The target is a DUF4286 family protein from Bacteroidales, possibly a single domain of it.

Target sequence: MLAYNITFTMDYNVVNFWEQWIVQKFFPMMLETSLHSPKIFKVYTNATEQRIFTVQFLVESFSDYDSFQKDNEAAIIKQLAKTFGNDVVCFTSFIQEISLE

Starting nanobody, numbered sequentially along the chain: EVQLVESGGGLVQPGGSLRLSCAASGFSIRLYDMSWVRQAPGKGLEWVSYIDDIDSTTNYADSVKGRFTISRDNSKNTLYLQMNSLRAEDTASYYCARDFNKDLKFDVWGQGTLVTVSS

Predicted starting complex, target first:
């Protein structure tokens, strides 16, 4: 399994605006890419005022990830910054499932 | 469109029970503090209970503690209020509400469901 994760950090009072943007703008943009099958995770941390969510997409190949980075990722990150400024901060990771015995 | 719709109100005898439901659409109730608020006829609003967005910790007004239970079913996007040992003073319109800033100030309200406790 290959996956692309984007982790969003925000204050509680931004969550409703972020949720609307995720559904109305972000997911429609991502549906036009090779990435698919999104899952949303609430990230639990020790005693924090902030809210952290990870959205994970399945990626079928390293080639698909490379194309996504070249063609799509910068535009998505720019729209996030335009919409939220510093109210929502993100980081991304690209991960591969491994098996351990 | 963001919406909350309450149901399950009605006429009940003192000591009876009712379960109120609040169906949410346009947002996920798991992400927010959600509250029940009531208004007795001719009175102001009274906060009843909330369930928090962190780990579903609950809180209750002293007037309902031990008798009412707030819960939610995230798969149905629905908030509940189980009301037991009902008293005449519980007669009110009951509203579910979304807490904007964890300060019991609400940005989304339902239209309410009437509970009448009468012998």
């Amino acid at each position: 399994m290959l996956a692309y994760n984007i982790t969003f950090t925000m204050d509680y009072n931004v969550v409703n605006f972020w949720e609307q943007w995720i559904v109305q703008k972000f997911f429609p943009m991502m549906l036009e890419t090779s990435l698919h099958s999104p899952k949303i995770f609430k990230v639990y941390t020790n005693a924090t005022e902030q809210r952290i969510f990870t959205v994970q997409f399945l990626v079928e190949s390293f080639s698909d990830y490379d194309s996504f980075q070249k063609d799509n990722e910068a535009a998505i990150i720019k729209q996030l910054a335009k919409t939220f400024g510093n109210d929502v901060v993100c980081f991304t990771s690209f991960i591969q499932e491994i098996s351990l015995e | 469109e963001v919406q909350l719709v309450e149901s399950g109100g009605g006429l009940v005898q003192p000591g009876g029970s009712l379960r109120l439901s609040c169906a949410a659409s346009g947002f996920s109730i798991r992400l927010y503090d959600m509250s029940w608020v009531r208004q007795a006829p001719g009175k102001g609003l009274e906060w009843v209970s909330y369930i928090d967005d962190i780990d579903s910790t609950t809180n209750y007004a002293d007037s309902v503690k031990g008798r009412f239970t707030i819960s939610r079913d995230n798969s149905k996007n629905t908030l509940y209020l189980q009301m037991n040992s009902l008293r005449a003073e519980d007669t009110a319109s009951y509203y579910c509400a979304r807490d904007f800033n964890k300060d019991l100030k609400f940005d989304v309200w339902g239209q309410g469901t009437l509970v009448t406790v009468s012998s």

The structures and effects on binding described here are a model's predictions, presumably reasonable ones, and none has been measured.

## Round 1: G26F

Binder G26, in CDR1, has no lasting contact with the target and becomes phenylalanine. Predicted affinity is essentially unchanged, so the starting design remains the parent. The new ring only grazes target Q20, probably too little to matter.

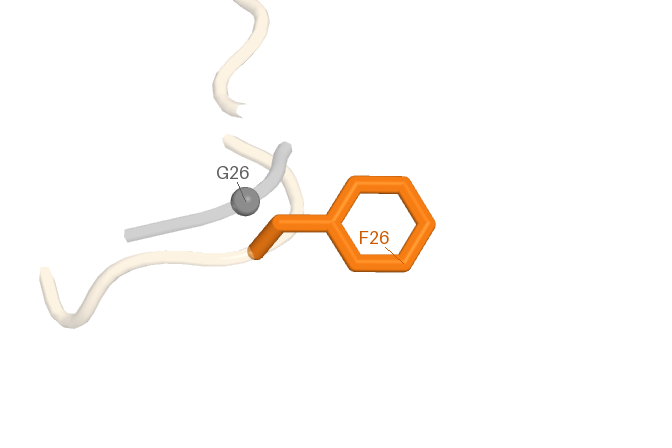
G26F with no target residue near enough to draw; in close-ups, the old side chain is gray, the new one orange and target residues blue. Here and below, any dashes link polar atoms that lie close in one sampled model; the text counts only contacts that most of the models share.

## Round 2: D107N

Binder D107, in CDR3, brushes target N16, and the change removes its charge while keeping its shape. The variant is expected to be a weaker binder and is dropped. The model cannot place it reliably on the target. So faint a contact does not explain the loss; the aspartate may help shape CDR3.

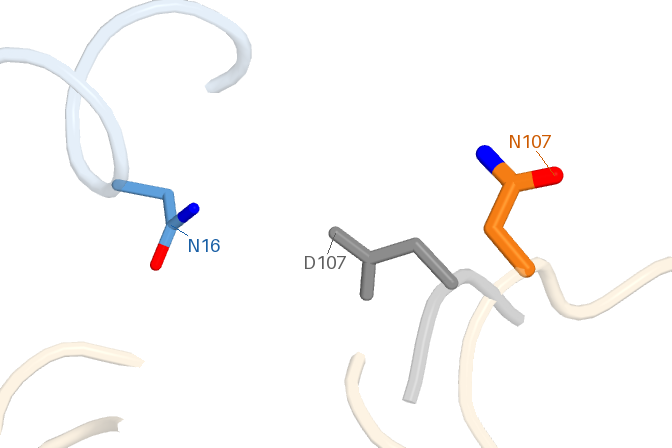
D107N beside target N16.

## Round 3: Y32N, I54Y, D99M

In CDR1, binder Y32 lies against target Y12, V15, N16 and E19 and hydrogen-bonds to E19. Binder I54 in CDR2 skims target K42, Y44 and R51, while binder D99 in CDR3 shares a backbone hydrogen bond with target Y12.

Predicted affinity falls, and the parent stays. The variant has no dependable pose. Asparagine could hardly cover the helical surface that the Y32 ring does, but any of these changes may be responsible.

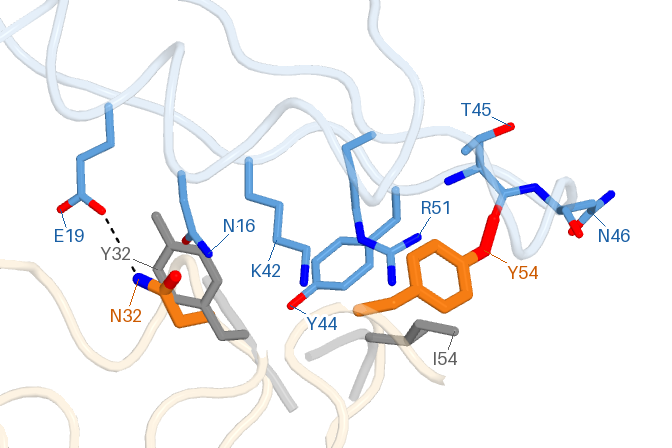
I54Y and Y32N with target N16, E19, K42, Y44 and R51 among the residues drawn.

## Round 4: F27P

Proline replaces binder F27, a CDR1 residue in light contact with target E19. A weaker binder is expected, and the change is set aside. Its placement on the target is uncertain. Proline restricts the backbone and lacks the aromatic bulk, so it may distort the loop that presents binder S28, L31 and Y32 to E19.

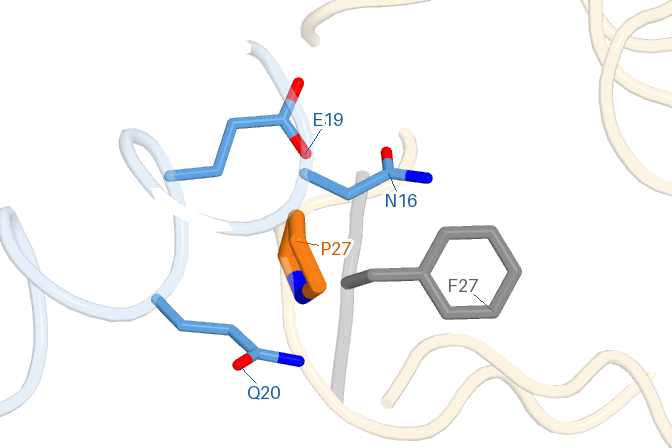
F27P near target N16, E19 and Q20.

## Round 5: I54W

Binder I54, which only just reaches target K42, Y44 and R51, becomes tryptophan. Predicted affinity rises, and this variant becomes the parent.

W54 rests against target Y44, T48 and R51 and gains a backbone hydrogen bond with Y44, while binder R30 stops packing against target K42. The broad indole probably covers this loop and strand better than isoleucine can, and aromatic faces make good partners for tyrosine and arginine.

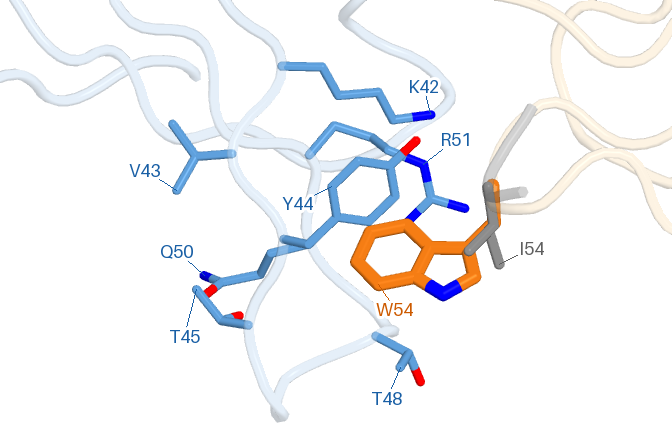
I54W among target residues including K42, Y44, T48 and R51.

## Round 6: W54M

Methionine takes the place of binder W54, with its packing against target Y44, T48 and R51 and its backbone hydrogen bond to Y44. The result is expected to be a weaker binder, so tryptophan stays.

M54 keeps only the packing with Y44. Binder D53 gains packing with target R51, and binder R30 is no longer close to the like charge of target K42, but these do not compensate. A thin, flexible chain seems a poor substitute for a flat ring here.

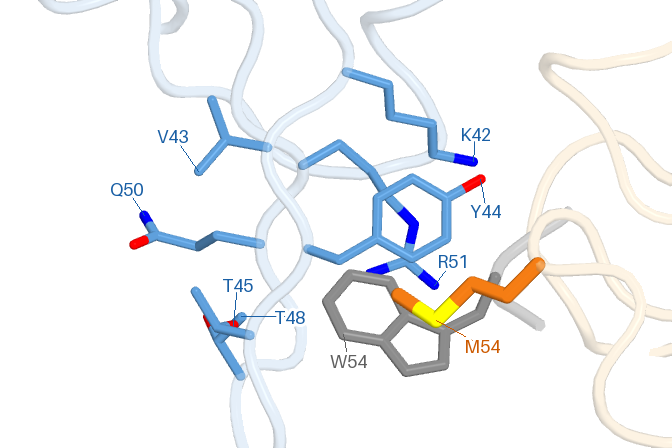
W54M with target Y44, T48, R51 and their neighbors.

## Round 7: R30Q, D53E, D107Y

Binder R30 hydrogen-bonds to target Y44 and sits near the positive K42. Binder D53 forms salt bridges with target K42 and R51, shares a backbone hydrogen bond with K42 and leans on Y12. Binder D107 grazes target N16.

Predicted affinity falls sharply, and none of the changes is kept. No reliable complex emerges. Glutamate retains the charge at position 53 but could overshoot the salt bridges, although its effect cannot be separated from the others.

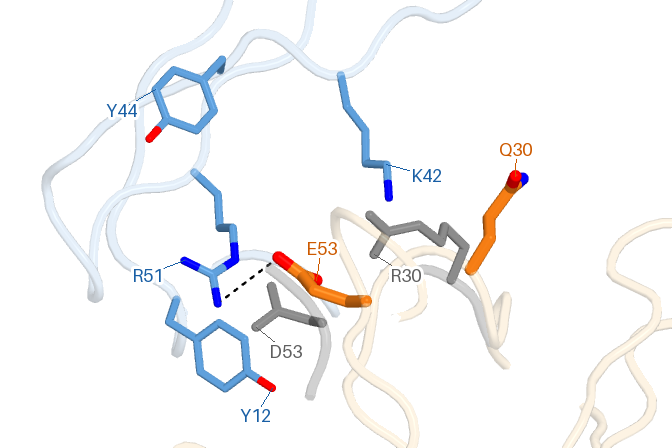
D53E and R30Q with target Y12, K42, Y44 and R51.

## Round 8: G26F, I29L, N101D

In this parent, binder G26 lightly touches target Q20, binder I29 has no consistent target contact, and binder N101 in CDR3 hydrogen-bonds to target N13. The combination is expected to be a stronger binder, and all three changes carry forward.

F26 gains a backbone hydrogen bond with Q20, and L29 still stays off the target. D101 keeps the hydrogen bond to N13 and now packs against it, while binder D107 picks up a hydrogen bond to target N16. A carboxylate is a good acceptor for an asparagine amide, but the credit cannot be assigned; G26F alone was neutral in the starting design.

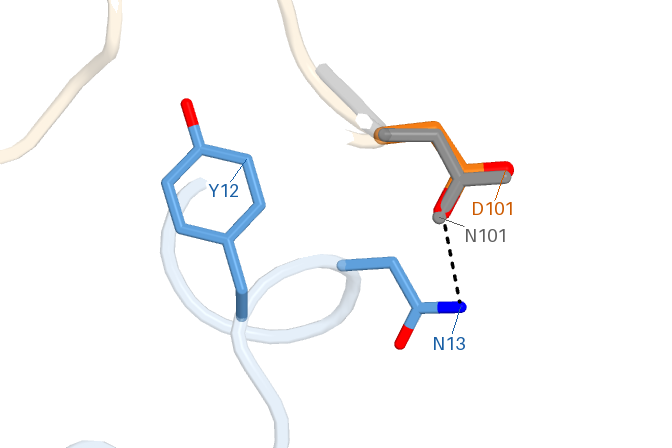
N101D next to target Y12 and N13.

## Round 9: D101Y

Binder D101, hydrogen-bonded and packed against target N13, becomes tyrosine. Predicted affinity drops steeply, and the parent is retained. The model finds no convincing placement. The ring may be too large for this spot, and it cannot reproduce the short polar reach of aspartate or asparagine.

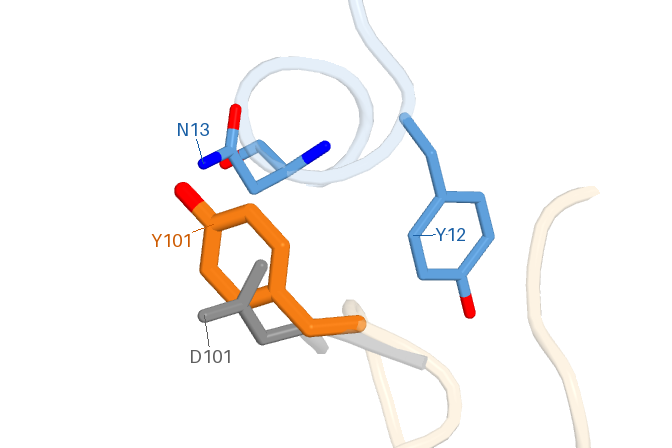
D101Y laid onto the parent's pose, with target Y12 and N13.

## Round 10: F27N, Y32Q, D99V

Binder F27 skims target E19 and Q20. Binder Y32 covers target V15, N16 and E19 and hydrogen-bonds to E19, and binder D99 has its backbone hydrogen bond with target Y12.

A much weaker binder is expected, and the variant is discarded. Its pose is unresolved. As in round 3, positions 32 and 99 change together, so their roles remain entangled, here also with the loss of the F27 ring.

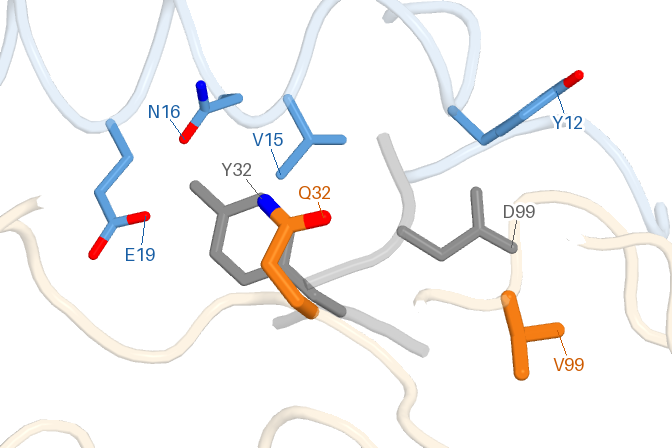
Y32Q and D99V with target Y12, V15, N16 and E19.

## Round 11: F100L

Leucine replaces binder F100 in CDR3. This ring lay against target F17 in the starting design, but now only brushes target Y12, N13 and N16. Predicted affinity falls a long way, so phenylalanine stays. The variant cannot be positioned with confidence. The parent's light contacts do not account for this, and the ring may instead brace the binder's loops.

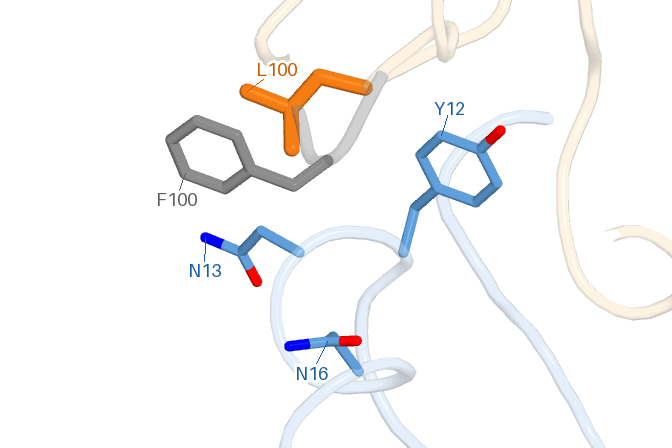
F100L near target Y12, N13 and N16.

## Round 12: D101S

Binder D101 changes again, this time to serine, from the same hydrogen bond and packing with target N13. The variant is expected to be a far weaker binder and is not kept.

S101 loses N13 and merely grazes target Y12. Hydrogen bonds also vanish between binder F26 and target Q20, binder R30 and target Y44, and binder D107 and target N16. Serine is probably too short to hold N13, which may let the whole binder shift.

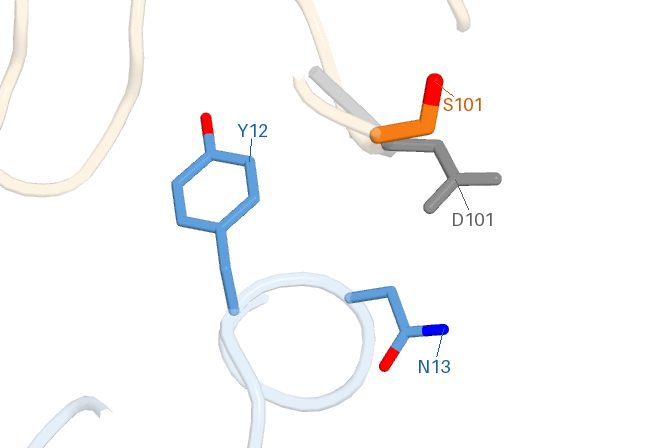
D101S beside target Y12 and N13.

## Round 13: D99Y

Binder D99, linked to target Y12 by a backbone hydrogen bond, becomes tyrosine. There is a large fall in predicted affinity, and the parent stands. No trustworthy pose is obtained. That bond alone does not clearly explain the sensitivity, but a small acidic side chain may be needed to hold CDR3 in shape.

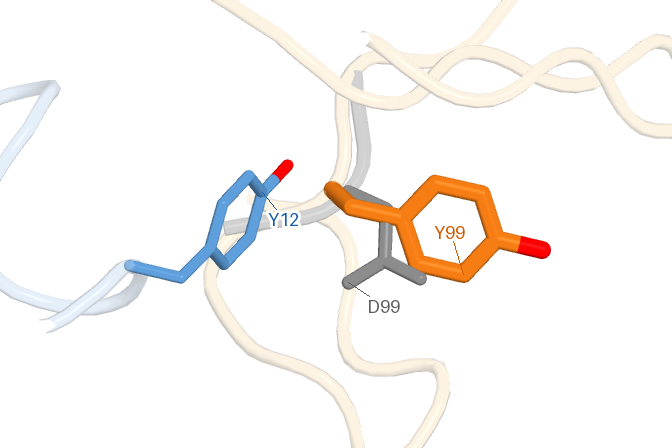
D99Y laid onto the parent's pose, with target Y12.

## Round 14: D99I

Isoleucine now replaces binder D99 at its backbone hydrogen bond with target Y12. This too is expected to be a much weaker binder, and aspartate stays. The placement is again uncertain. Methionine, valine, tyrosine and isoleucine all appear in less favored variants, the last two as single changes, which suggests that the carboxylate matters.

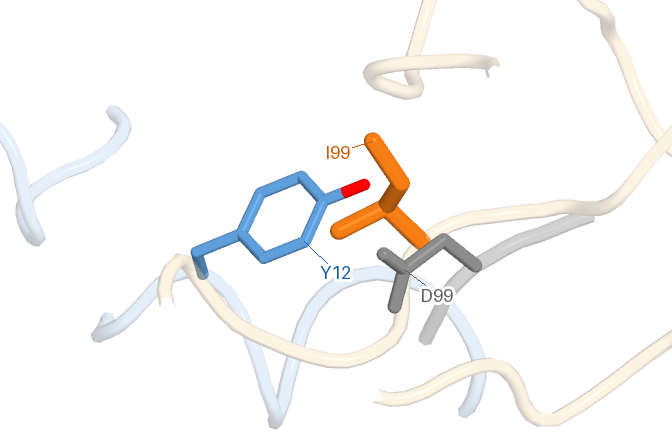
D99I next to target Y12.

## Round 15: K105N

Binder K105 in CDR3 makes no persistent contact with the target and becomes asparagine. Predicted affinity rises, making this the new parent.

N105 does not engage the target either, and binder D107 loses its hydrogen bond to target N16. The contacts therefore do not explain the gain. An effect on loop shape or overall charge is possible.

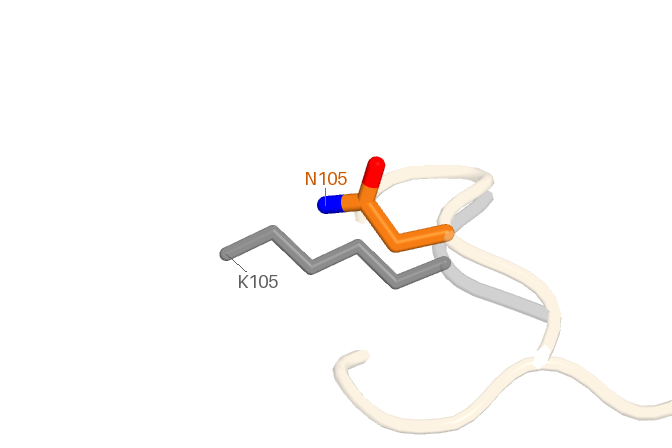
K105N, with no target residue close enough to draw.

## Round 16: W54I

Binder W54, still against target Y44, T48 and R51 and sharing a backbone hydrogen bond with Y44, reverts to isoleucine. The reversion is expected to be a weaker binder, so W54 is retained.

I54 packs against T48 and R51 but loses both interactions with Y44, while binder F100 gains packing with target N13. Methionine held one part of this patch and isoleucine holds the other, suggesting that tryptophan's advantage lies in spanning it.

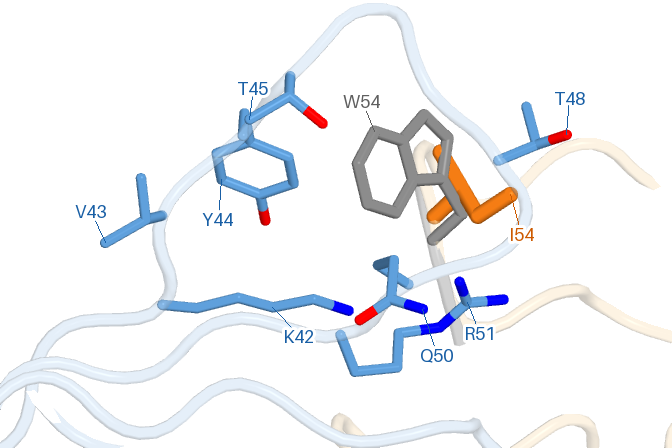
W54I among target residues including Y44, T48 and R51.

## Round 17: L31Y, D53E, D107Q

Binder L31 in CDR1 nestles against target V15, E19 and F53. Binder D53 keeps its salt bridges to target K42 and R51, its backbone hydrogen bond with K42 and its contact with Y12. Binder D107 brushes target N16.

Predicted affinity falls heavily, and the parent is unchanged. The model settles on no reliable arrangement. Tyrosine may crowd the leucine's niche, but round 7 also changed positions 53 and 107 and fared similarly, so no single culprit can be named.

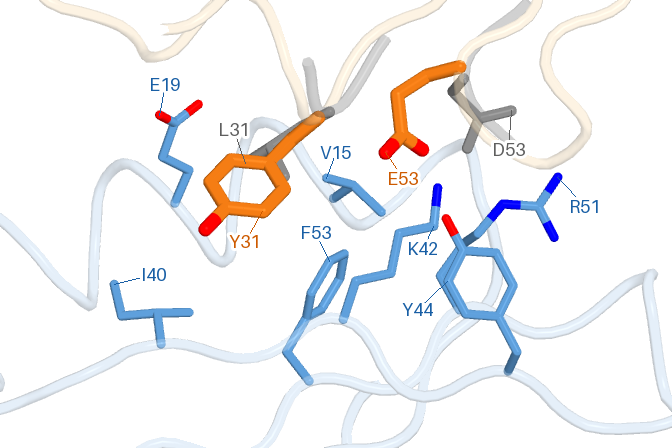
L31Y and D53E laid onto the parent's pose, with target residues including V15, E19, K42, R51 and F53.

## Round 18: K102G

Binder K102 in CDR3 lies along target Y12, with its charge near that of target R51. With glycine here, a far weaker binder is expected, and lysine stays.

G102 hardly reaches Y12. Removing the neighboring like charge apparently cannot offset the loss of lysine's hydrocarbon stem against the ring, and glycine may also loosen the loop.

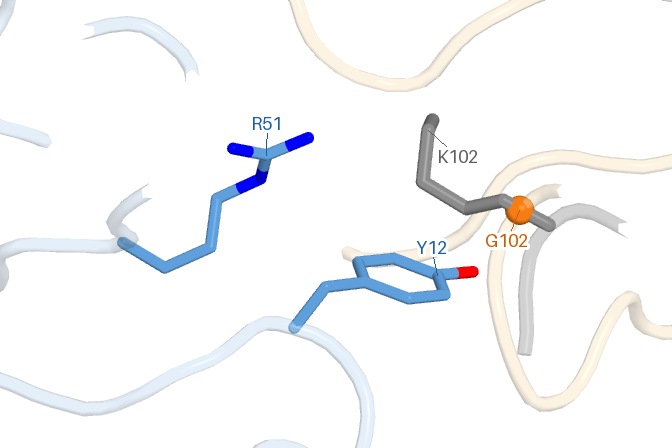
K102G with target Y12 and R51.

## Round 19: R30L, L31H, D101S

Binder R30 hydrogen-bonds to target Y44 near K42, and binder L31 sits against target V15, E19 and F53. In this parent, binder D101 only grazes target Y12.

Predicted affinity drops markedly, and the changes are rejected. The complex is too uncertain to read contacts from. D101S alone was very costly in round 12, so it may suffice here, though leucine also lacks arginine's hydrogen-bonding group and histidine brings polarity to a partly hydrophobic niche.

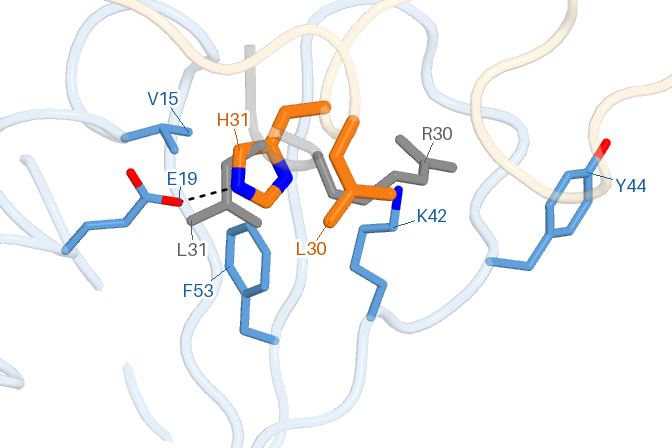
L31H and R30L with target V15, E19, K42, Y44 and F53.

## What the predictions favor

The best design is the parent from round 15, carrying G26F, I29L, I54W, N101D and K105N. It is expected to be a much stronger binder than the start, with a moderately confident predicted interface.

Final sequence: EVQLVESGGGLVQPGGSLRLSCAASFFSLRLYDMSWVRQAPGKGLEWVSYIDDWDSTTNYADSVKGRFTISRDNSKNTLYLQMNSLRAEDTASYYCARDFDKDLNFDVWGQGTLVTVSS

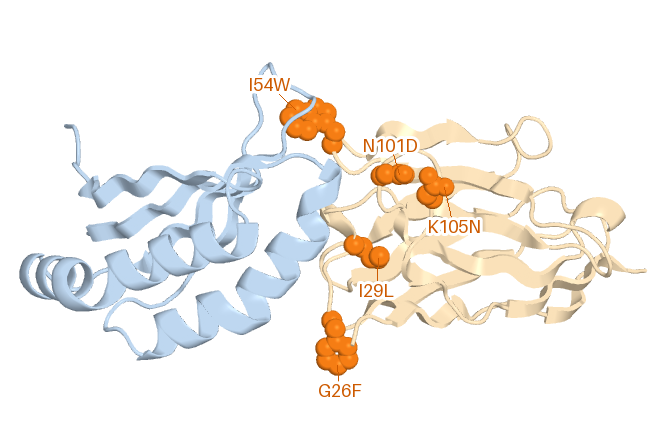
The final complex, with the target pale blue, the binder pale orange and side chains that differ from the start as orange spheres.

Against the target's helix, the modelled interface uses binder S28 and Y32 to hydrogen-bond to E19. Leucine at binder position 31 fits against target V15, E19 and F53, and the ring of binder Y32 covers V15, N16 and E19. Positions 31 and 32 were changed only in combinations, and 28 not at all, so these preferences rest mainly on the structure.

Target K42 and R51 pair with a short acid, binder D53, although this position was never tested alone either. Beside them, the predictions clearly favor tryptophan over methionine or isoleucine at binder position 54, spanning target Y44, T48 and R51. Binder R30 adds a hydrogen bond to Y44.

Target Y12 draws backbone hydrogen bonds with binder D33 and D99 and packing from binder D53 and K102. In CDR3, the predictions favor aspartate at 99, phenylalanine at 100, aspartate over serine or tyrosine at 101, a long side chain at 102, asparagine over lysine at 105 and aspartate at 107.

They disfavor hydrophobic replacements at binder position 99, glycine at 102 and proline at 27. They also warn against treating lightly contacting residues as free to change, since replacing binder F27, F100 or D107 alone lowers predicted affinity.